A binder for this site has to cover greasy side chains while satisfying the charges scattered around them. The target, an HPt domain-containing protein from Clostridia, presents a mostly helical surface that is acidic along one stretch and basic along another, with methionines, valines and a phenylalanine in between.

Target sequence: MLDEEQMEEFRQMSRENLQAKLTELREDYAEMDEQVTFMLRSTGHHIRGVVRKKHERKLKELEELIQTVEKELQIR

The starting design, a 70-residue minibinder, meets it with its second and third helices: NAELDAQIAEVAELAKTGGAKSLEARKAFRRAFRYIREQLASGKGISPDEAGELMERLLEIMLDAEEKEQ

Predicted structure:
């Protein structure tokens, strides 16, 4: 669940700033997802369970933020 | 590898002082991660096992710093 302050921050942002934020979030998601994919694919390294869970949580947080910004842009 | 050690330490310091989401910390993280990828690709004495462990350490540093910010 998104922080109420984060939701209010998005509502106060211009369409131009929201679009820039969306682009930033999408880049952050892709970069973080690639990091784990690269480690497994290129090194065969299996991330420890604790780190894997934290990484998955972060990806879900980013996905939720992306969806929220997309919705805000859509309703305007 | 002294350069790798220095880069990992820089990421940890920047994430700790400026936060995991700071521009400086993220740039340092990307630099260190790219350096490891390049060392692995060039065959300059870093093994896949070593590269993977160092990359996981970098990821853990950033994830742990972000968790503390919540």

All structures here, and every gain, loss or lack of change, are computed rather than measured. Each step edits the best binder so far, called the reference, and is compared with it.

## Step 1: Positions 53 and 59

Helix 3 takes valine in place of Glu53, which grazes target His45, and isoleucine in place of Leu59, which rests against target Val51 and His55.

The modelled interaction gets stronger, and both edits enter the reference. Val53 stays marginal, but Ile59 switches to target Gln35 and Met39, and binder Glu67 gains a salt bridge to target Arg57. Branching nearer the backbone may suit this spot, although neither edit is tested alone.

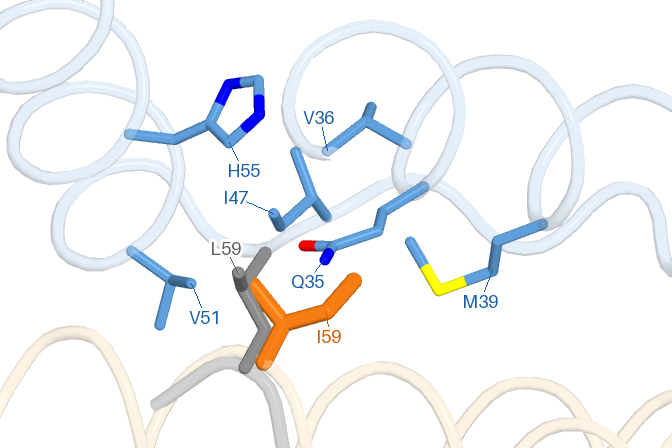
Isoleucine (orange) in place of Leu59 (gray), with target Gln35, Met39, Val51 and His55 among the residues in blue. These views use one predicted model apiece and draw its polar contacts as dashes; some don't hold up in repeat predictions, and the text doesn't count them.

## Step 2: Positions 29, 40 and 66

Next come tyrosine in place of Phe29, methionine in place of Leu40 and histidine in place of Glu66. The old residues meet target Gln35, Ser42 and Lys58 respectively, the last through a salt bridge.

This weakens the modelled interaction. Tyr29 and His66 hydrogen-bond to the same partners, while Met40 shifts to target Thr43. The new bonds may gain little over bonds to water.

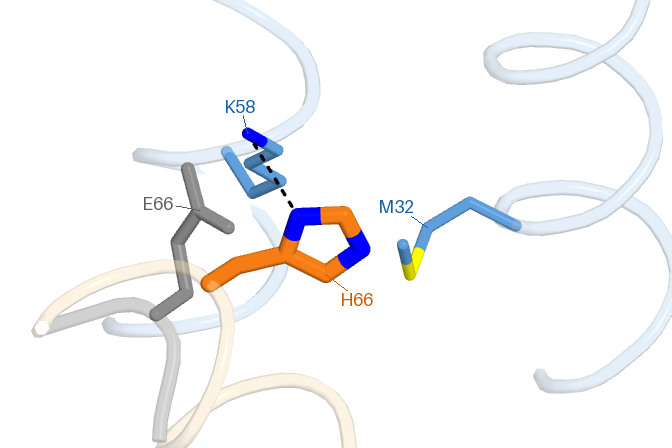
Histidine in place of Glu66, with target Met32 and Lys58.

## Step 3: Positions 29 and 52

Histidine goes in place of Phe29, beside target Gln35, and proline in place of Gly52, which skims target Met39, Thr43 and His45.

The modelled interaction gets much weaker. His29 hydrogen-bonds to Gln35 and Pro52 presses against Thr43 and His45, but binder Ile59 loses Met39. Proline, lacking an amide hydrogen, probably strains helix 3 or crowds this close approach.

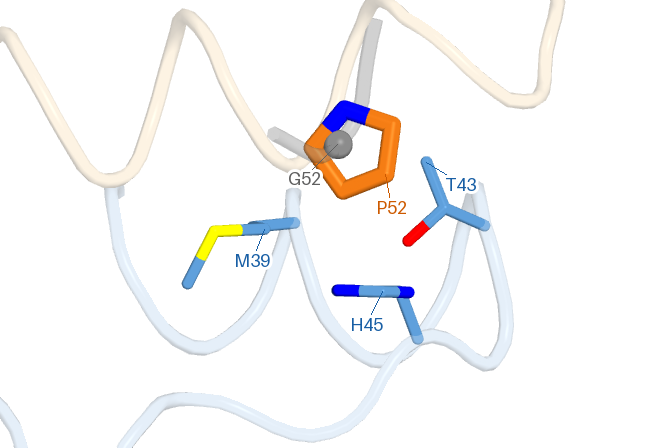
Proline in place of Gly52, with target Met39, Thr43 and His45.

## Step 4: Positions 21, 29 and 40

The binder takes leucine in place of Lys21, a loop residue near the like charge of target Lys58. Helix 2 takes leucine in place of Phe29 and isoleucine in place of Leu40, which touch target Gln35 and Ser42 respectively.

A far weaker modelled interaction results. Neither new leucine finds a lasting partner, and Ile40 reaches target Phe38 while binder Phe33 loses it. Parting those rings may outweigh any relief of charge repulsion.

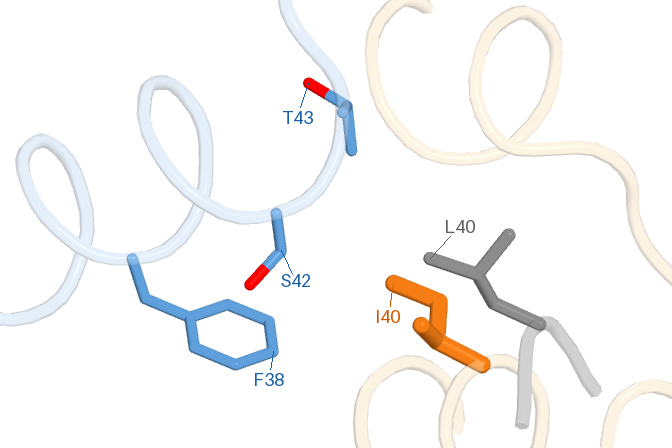
Isoleucine in place of Leu40, with target Phe38, Ser42 and Thr43.

## Step 5: Positions 33, 59 and 63

This step puts tyrosine in place of Phe33, against target Phe38; methionine in place of Ile59, against target Gln35 and Met39; and isoleucine in place of Leu63, nestled among target Met32, Lys54, His55 and Lys58.

The modelled interaction weakens. Tyr33 adds target Glu34, but Met59 trades Met39 for target Ile47 and His55, and Ile63 loses Met32 and Lys58. Along helix 3, shape seems to matter as well as greasiness.

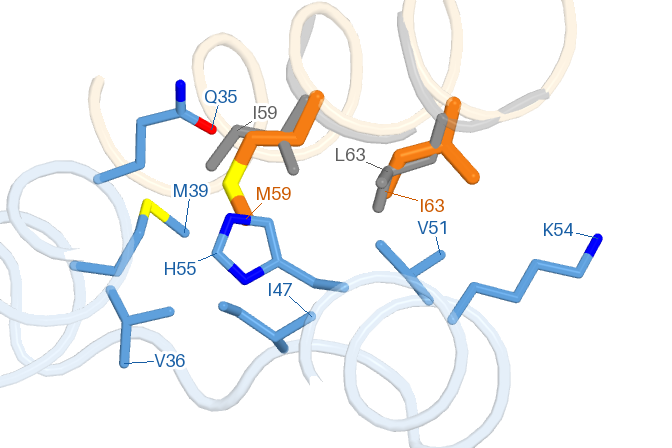
Isoleucine in place of Leu63 and methionine in place of Ile59, with target Met39, Ile47, Lys54 and His55.

## Step 6: Positions 29 and 59

Tyrosine returns in place of Phe29, now with leucine in place of Ile59. Both old residues touch target Gln35, and Ile59 also meets target Met39.

The result is a weaker modelled interaction. Tyr29 hydrogen-bonds to Gln35, while Leu59 goes back to target Val51 and His55. Since binder Val53 remains, this hints that isoleucine mattered in step 1, though the tyrosine clouds the comparison.

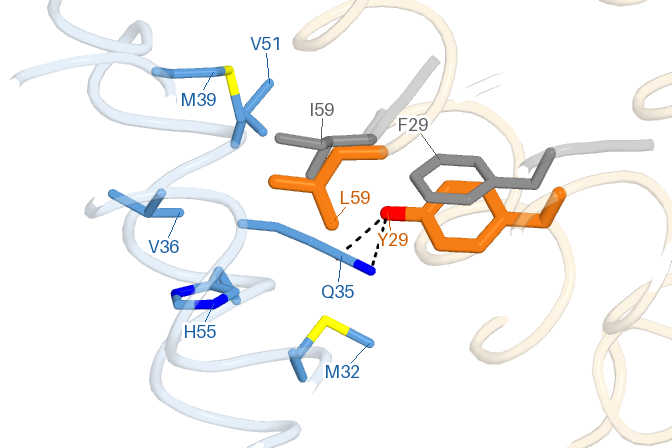
Leucine in place of Ile59 and tyrosine in place of Phe29, with target Gln35, Met39, Val51 and His55.

## Step 7: Positions 26, 56 and 67

The edits are lysine in place of Arg26, tyrosine in place of Glu56 and aspartate in place of Glu67. Arg26 pairs with target Asp28 and Glu31, and Glu67 with target Lys54 and Arg57. Glu56 grips a target loop, lying against Ile47, hydrogen-bonding to His45 and the Arg48 backbone, and pairing with Arg48's charge.

The modelled interaction gets far weaker, and the binder cannot be placed reliably. Losing the loop-binding carboxylate is a plausible cause, but there are no trustworthy contacts to check.

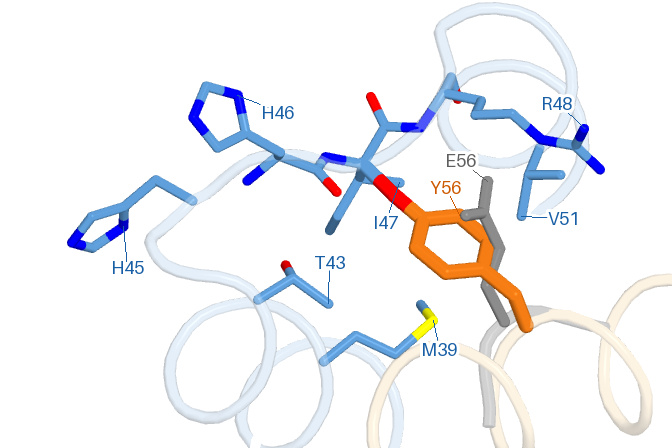
Tyrosine in place of Glu56, with target His45, Ile47 and Arg48.

## Step 8: Positions 33, 59 and 60

Valine goes in place of Phe33, the partner of target Phe38, and alanine in place of Ile59, over target Gln35 and Met39. Aspartate goes in place of Glu60, which bridges to target Arg48 and leans on target Val51.

The modelled interaction weakens sharply, leaving no dependable arrangement of the complex. All these side chains shrink, so both helices probably lose reach together.

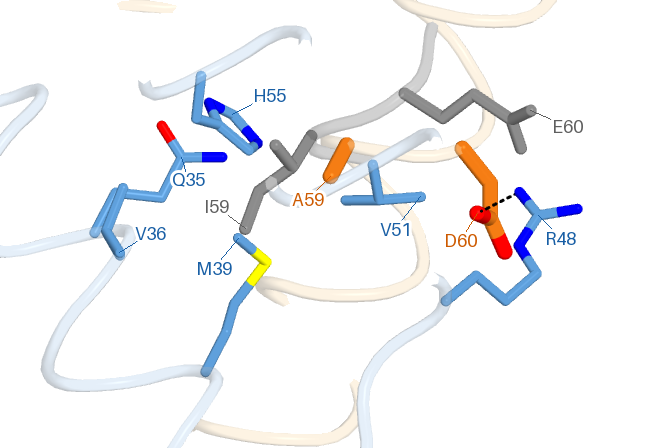
Alanine in place of Ile59 and aspartate in place of Glu60, with target Gln35, Met39, Arg48 and Val51.

## Step 9: Positions 26, 52 and 66

Here the binder has tyrosine in place of Arg26, serine in place of Gly52 and alanine in place of Glu66. Arg26 bridges to target Asp28 and Glu31, Gly52 brushes the target around Thr43, and Glu66 pairs with target Lys58.

The modelled interaction is much weaker, and the binder's position is uncertain. Lost charge pairing or crowding at position 52 could be responsible.

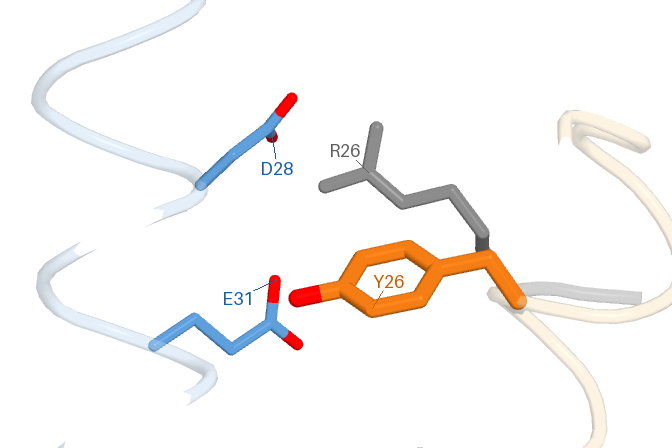
Tyrosine in place of Arg26, laid onto the reference's pose, with target Asp28 and Glu31.

## Step 10: Positions 33 and 56

Leucine comes in place of Phe33, next to target Phe38, and lysine in place of Glu56, which holds the target loop at His45 and Arg48.

The modelled interaction gets far weaker, and no credible binding geometry emerges. Lysine would bring a positive charge toward Arg48, and losing the aromatic ring may add to the cost.

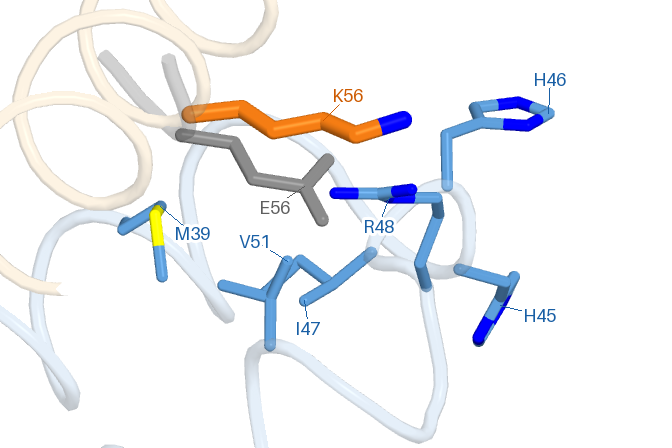
Lysine in place of Glu56, with target His45, Ile47 and Arg48.

## Step 11: Positions 29, 53 and 56

This variant carries asparagine in place of Phe29, tyrosine in place of Val53 and glutamine in place of Glu56. On the target, the old residues respectively lie against Gln35, graze His45 and bind the loop around Arg48.

The modelled interaction gets weaker. Asn29 and Tyr53 make only glancing contact. Gln56 hydrogen-bonds to the backbone of target His46 and Arg48, but lacks the salt bridge and the His45 bond, suggesting that charge counts as well as length.

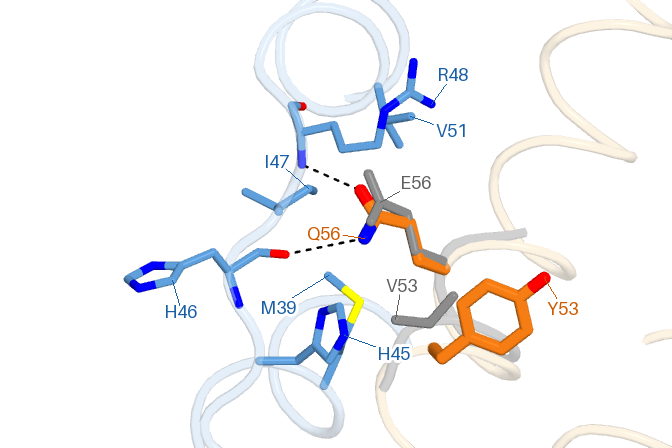
Glutamine in place of Glu56 and tyrosine in place of Val53, with target His45, His46 and Arg48.

## Step 12: Positions 63 and 66

Late in helix 3, valine goes in place of Leu63 and tyrosine in place of Glu66. Both old residues contact target Lys58, and Leu63 also reaches target Met32, Lys54 and His55.

A weaker modelled interaction follows. Val63 keeps only Lys54 and His55, Tyr66 lies along Lys58 without a salt bridge, and binder Gln70 loses its hydrogen bond to target Glu61. Valine is probably too short for the space.

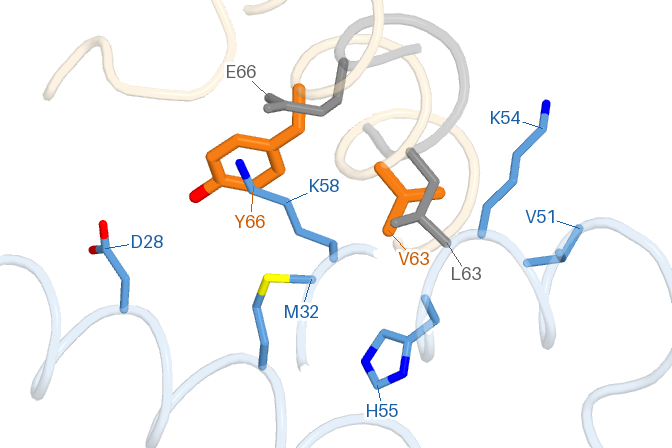
Valine in place of Leu63 and tyrosine in place of Glu66, with target Met32, Lys54, His55 and Lys58.

## Step 13: Positions 33, 53 and 56

Lysine goes in place of Phe33, against target Phe38; phenylalanine in place of Val53, at the edge of target His45; and aspartate in place of Glu56, bound to the target loop.

The modelled interaction weakens greatly. Lys33 exchanges Phe38 for a salt bridge to target Glu34, Phe53 has no stable contact, and Asp56 retains only target Ile47. The shorter acid apparently cannot reach the loop's polar groups.

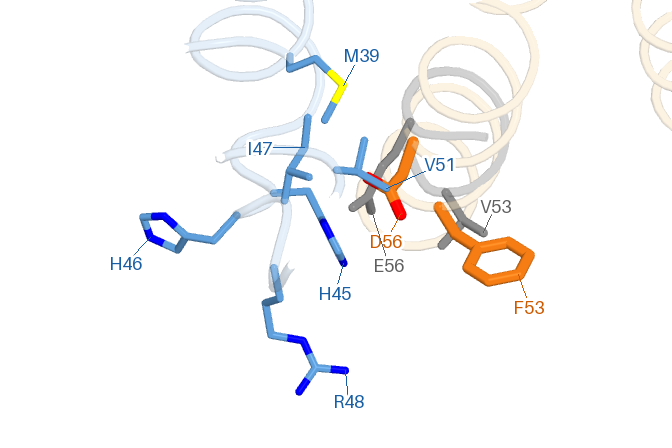
Aspartate in place of Glu56 and phenylalanine in place of Val53, with target His45, Ile47 and Arg48.

## Step 14: Positions 30, 33 and 60

The binder takes tyrosine in place of Arg30, tyrosine in place of Phe33 and glutamine in place of Glu60. Arg30 and Glu60 form salt bridges to target Glu31 and Arg48 respectively, and Phe33 meets target Phe38.

The modelled interaction becomes much weaker. Those partners all remain, but hydrogen bonds replace the salt bridges, and binder Gln70 loses target Glu61. Neutral groups seem poor substitutes for these charges, though Tyr33 may contribute.

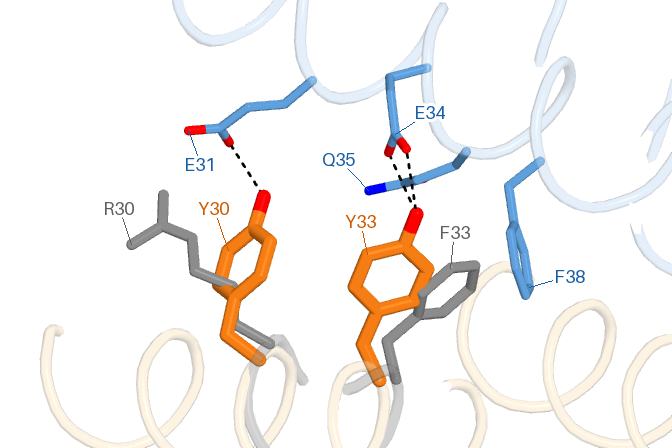
Tyrosines in place of Phe33 and Arg30, with target Glu31, Glu34, Gln35 and Phe38.

## Step 15: Positions 59, 60 and 63

Helix 3 receives phenylalanine in place of Ile59, aspartate in place of Glu60 and tyrosine in place of Leu63. The old residues cover, in turn, target Gln35 and Met39; Arg48 and Val51; and Met32, Lys54, His55 and Lys58.

The modelled interaction gets weaker. Phe59 adds target Val36, Asp60 keeps Arg48 but loses Val51, and Tyr63 hydrogen-bonds to His55 but loses Met32. The larger rings may shift the fit, since binder Arg26 and Phe29 also shed contacts.

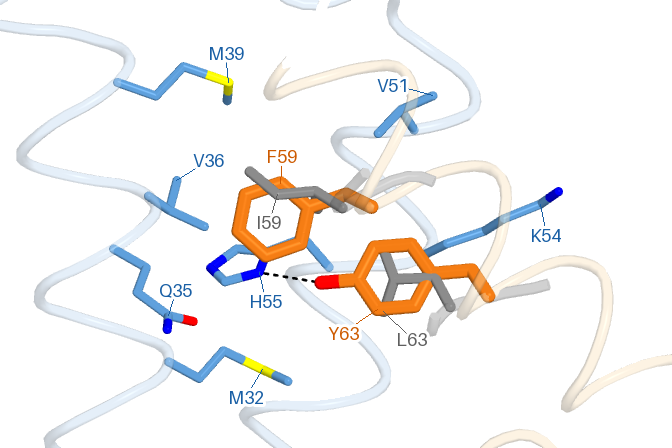
Tyrosine in place of Leu63 and phenylalanine in place of Ile59, with target Met32, Val36, Met39 and His55.

## Step 16: Positions 39, 66 and 68

The binder takes lysine in place of Gln39, serine in place of Glu66 and arginine in place of Lys68. Only Glu66 has a steady partner, target Lys58.

The modelled interaction strengthens, and this becomes the reference. Ser66 hydrogen-bonds to Lys58, binder Phe33 and Ile59 add target Gln35 and Val36 respectively, and binder Lys21 no longer sits near Lys58. Better packing and less repulsion may offset the lost salt bridges, including that from binder Glu67 to target Lys54. No single edit can be credited.

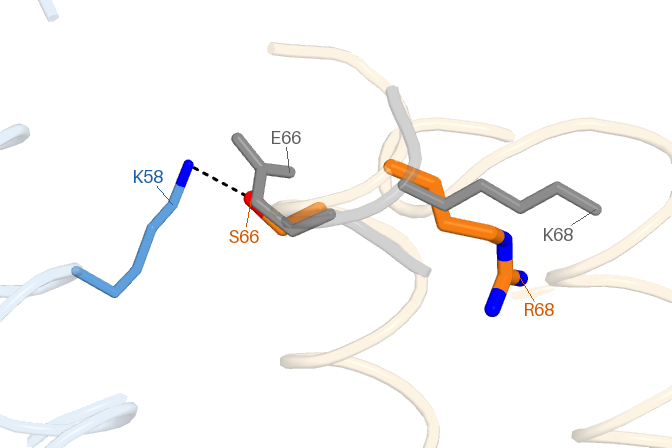
Serine in place of Glu66 and arginine in place of Lys68, with target Lys58.

## Step 17: Positions 1, 6 and 29

Serine goes in place of Asn1 at the amino terminus, arginine in place of Ala6 in helix 1, and serine in place of Phe29. Of these, only Phe29 consistently touches the target, at Gln35.

The modelled interaction gets stronger, and all three edits carry forward. None of the new residues makes steady contact, but binder Arg30 now lies against target Glu31 and binder Leu40 against target Phe38. Helix 2 may settle differently, though the contacts do not really explain the gain.

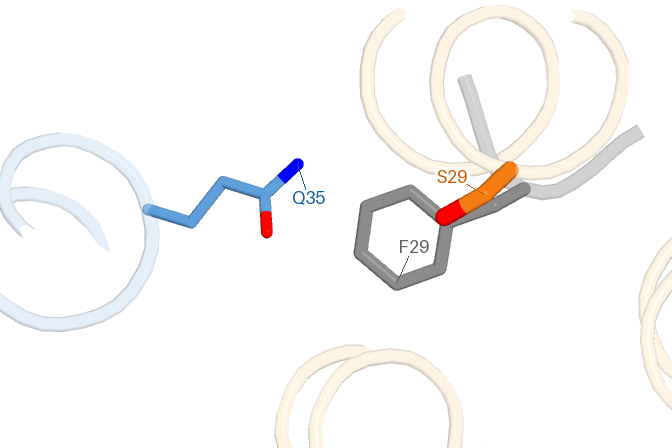
Serine in place of Phe29, with target Gln35.

## Step 18: Positions 7, 26 and 46

The binder has leucine in place of Gln7 in helix 1, lysine in place of Arg26 and valine in place of Ile46 in a loop. Only Arg26 engages the target, now through Asp28 alone.

The modelled interaction is essentially unchanged, so the reference stands. Lys26 keeps the salt bridge, suggesting that either positive side chain can serve here.

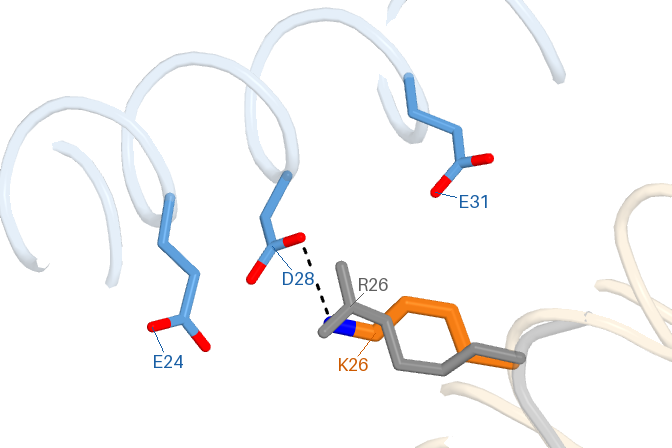
Lysine in place of Arg26, with target Glu24, Asp28 and Glu31.

## The resulting design

The best design comes from step 17: SAELDRQIAEVAELAKTGGAKSLEARKASRRAFRYIREKLASGKGISPDEAGVLMERLIEIMLDASEREQ

It carries Ser1, Arg6, Ser29, Lys39, Val53, Ile59, Ser66 and Arg68. Its modelled interaction is much stronger than the starting design's, and its interface is predicted with confidence.

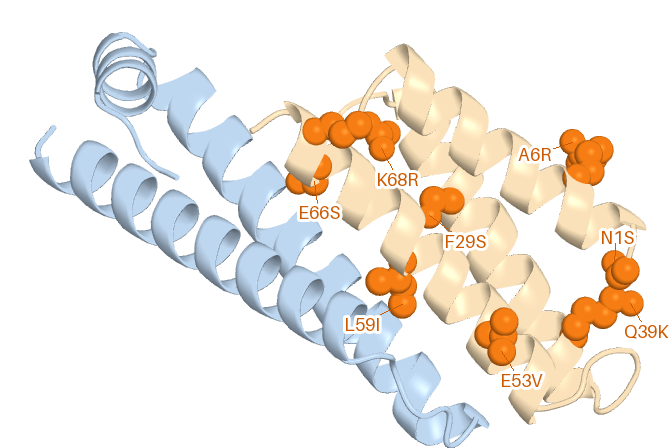
The whole final complex, with the target pale blue, the binder pale orange and side chains that differ from the start as orange spheres.

## What this target wants

Because edits always come in groups, preferences at single positions are inferences. On binder helix 3, the predictions favor full-length glutamates at 56, for the target loop from His45 to Arg48, and at 60, for target Arg48 and Val51. They favor isoleucine at 59 over target Gln35, Val36 and Met39, and leucine at 63 reaching target Met32. The unedited binder Met55 covers target Phe38 and Met39, while binder Asp64 and Glu67 pair with target Lys54 and Arg57.

On helix 2, the predictions favor phenylalanine at 33 against target Phe38, and positive charges at 26 and 30 facing target Asp28 and Glu31. Serine is accommodated at binder positions 29 and 66.

They disfavor shortening, neutralizing or reversing the binder's acid at 56, shortening or neutralizing that at 60, replacing Gly52 with proline or serine, and reshaping the side chains at 33, 59 and 63, even when the replacement offers a new hydrogen bond or salt bridge.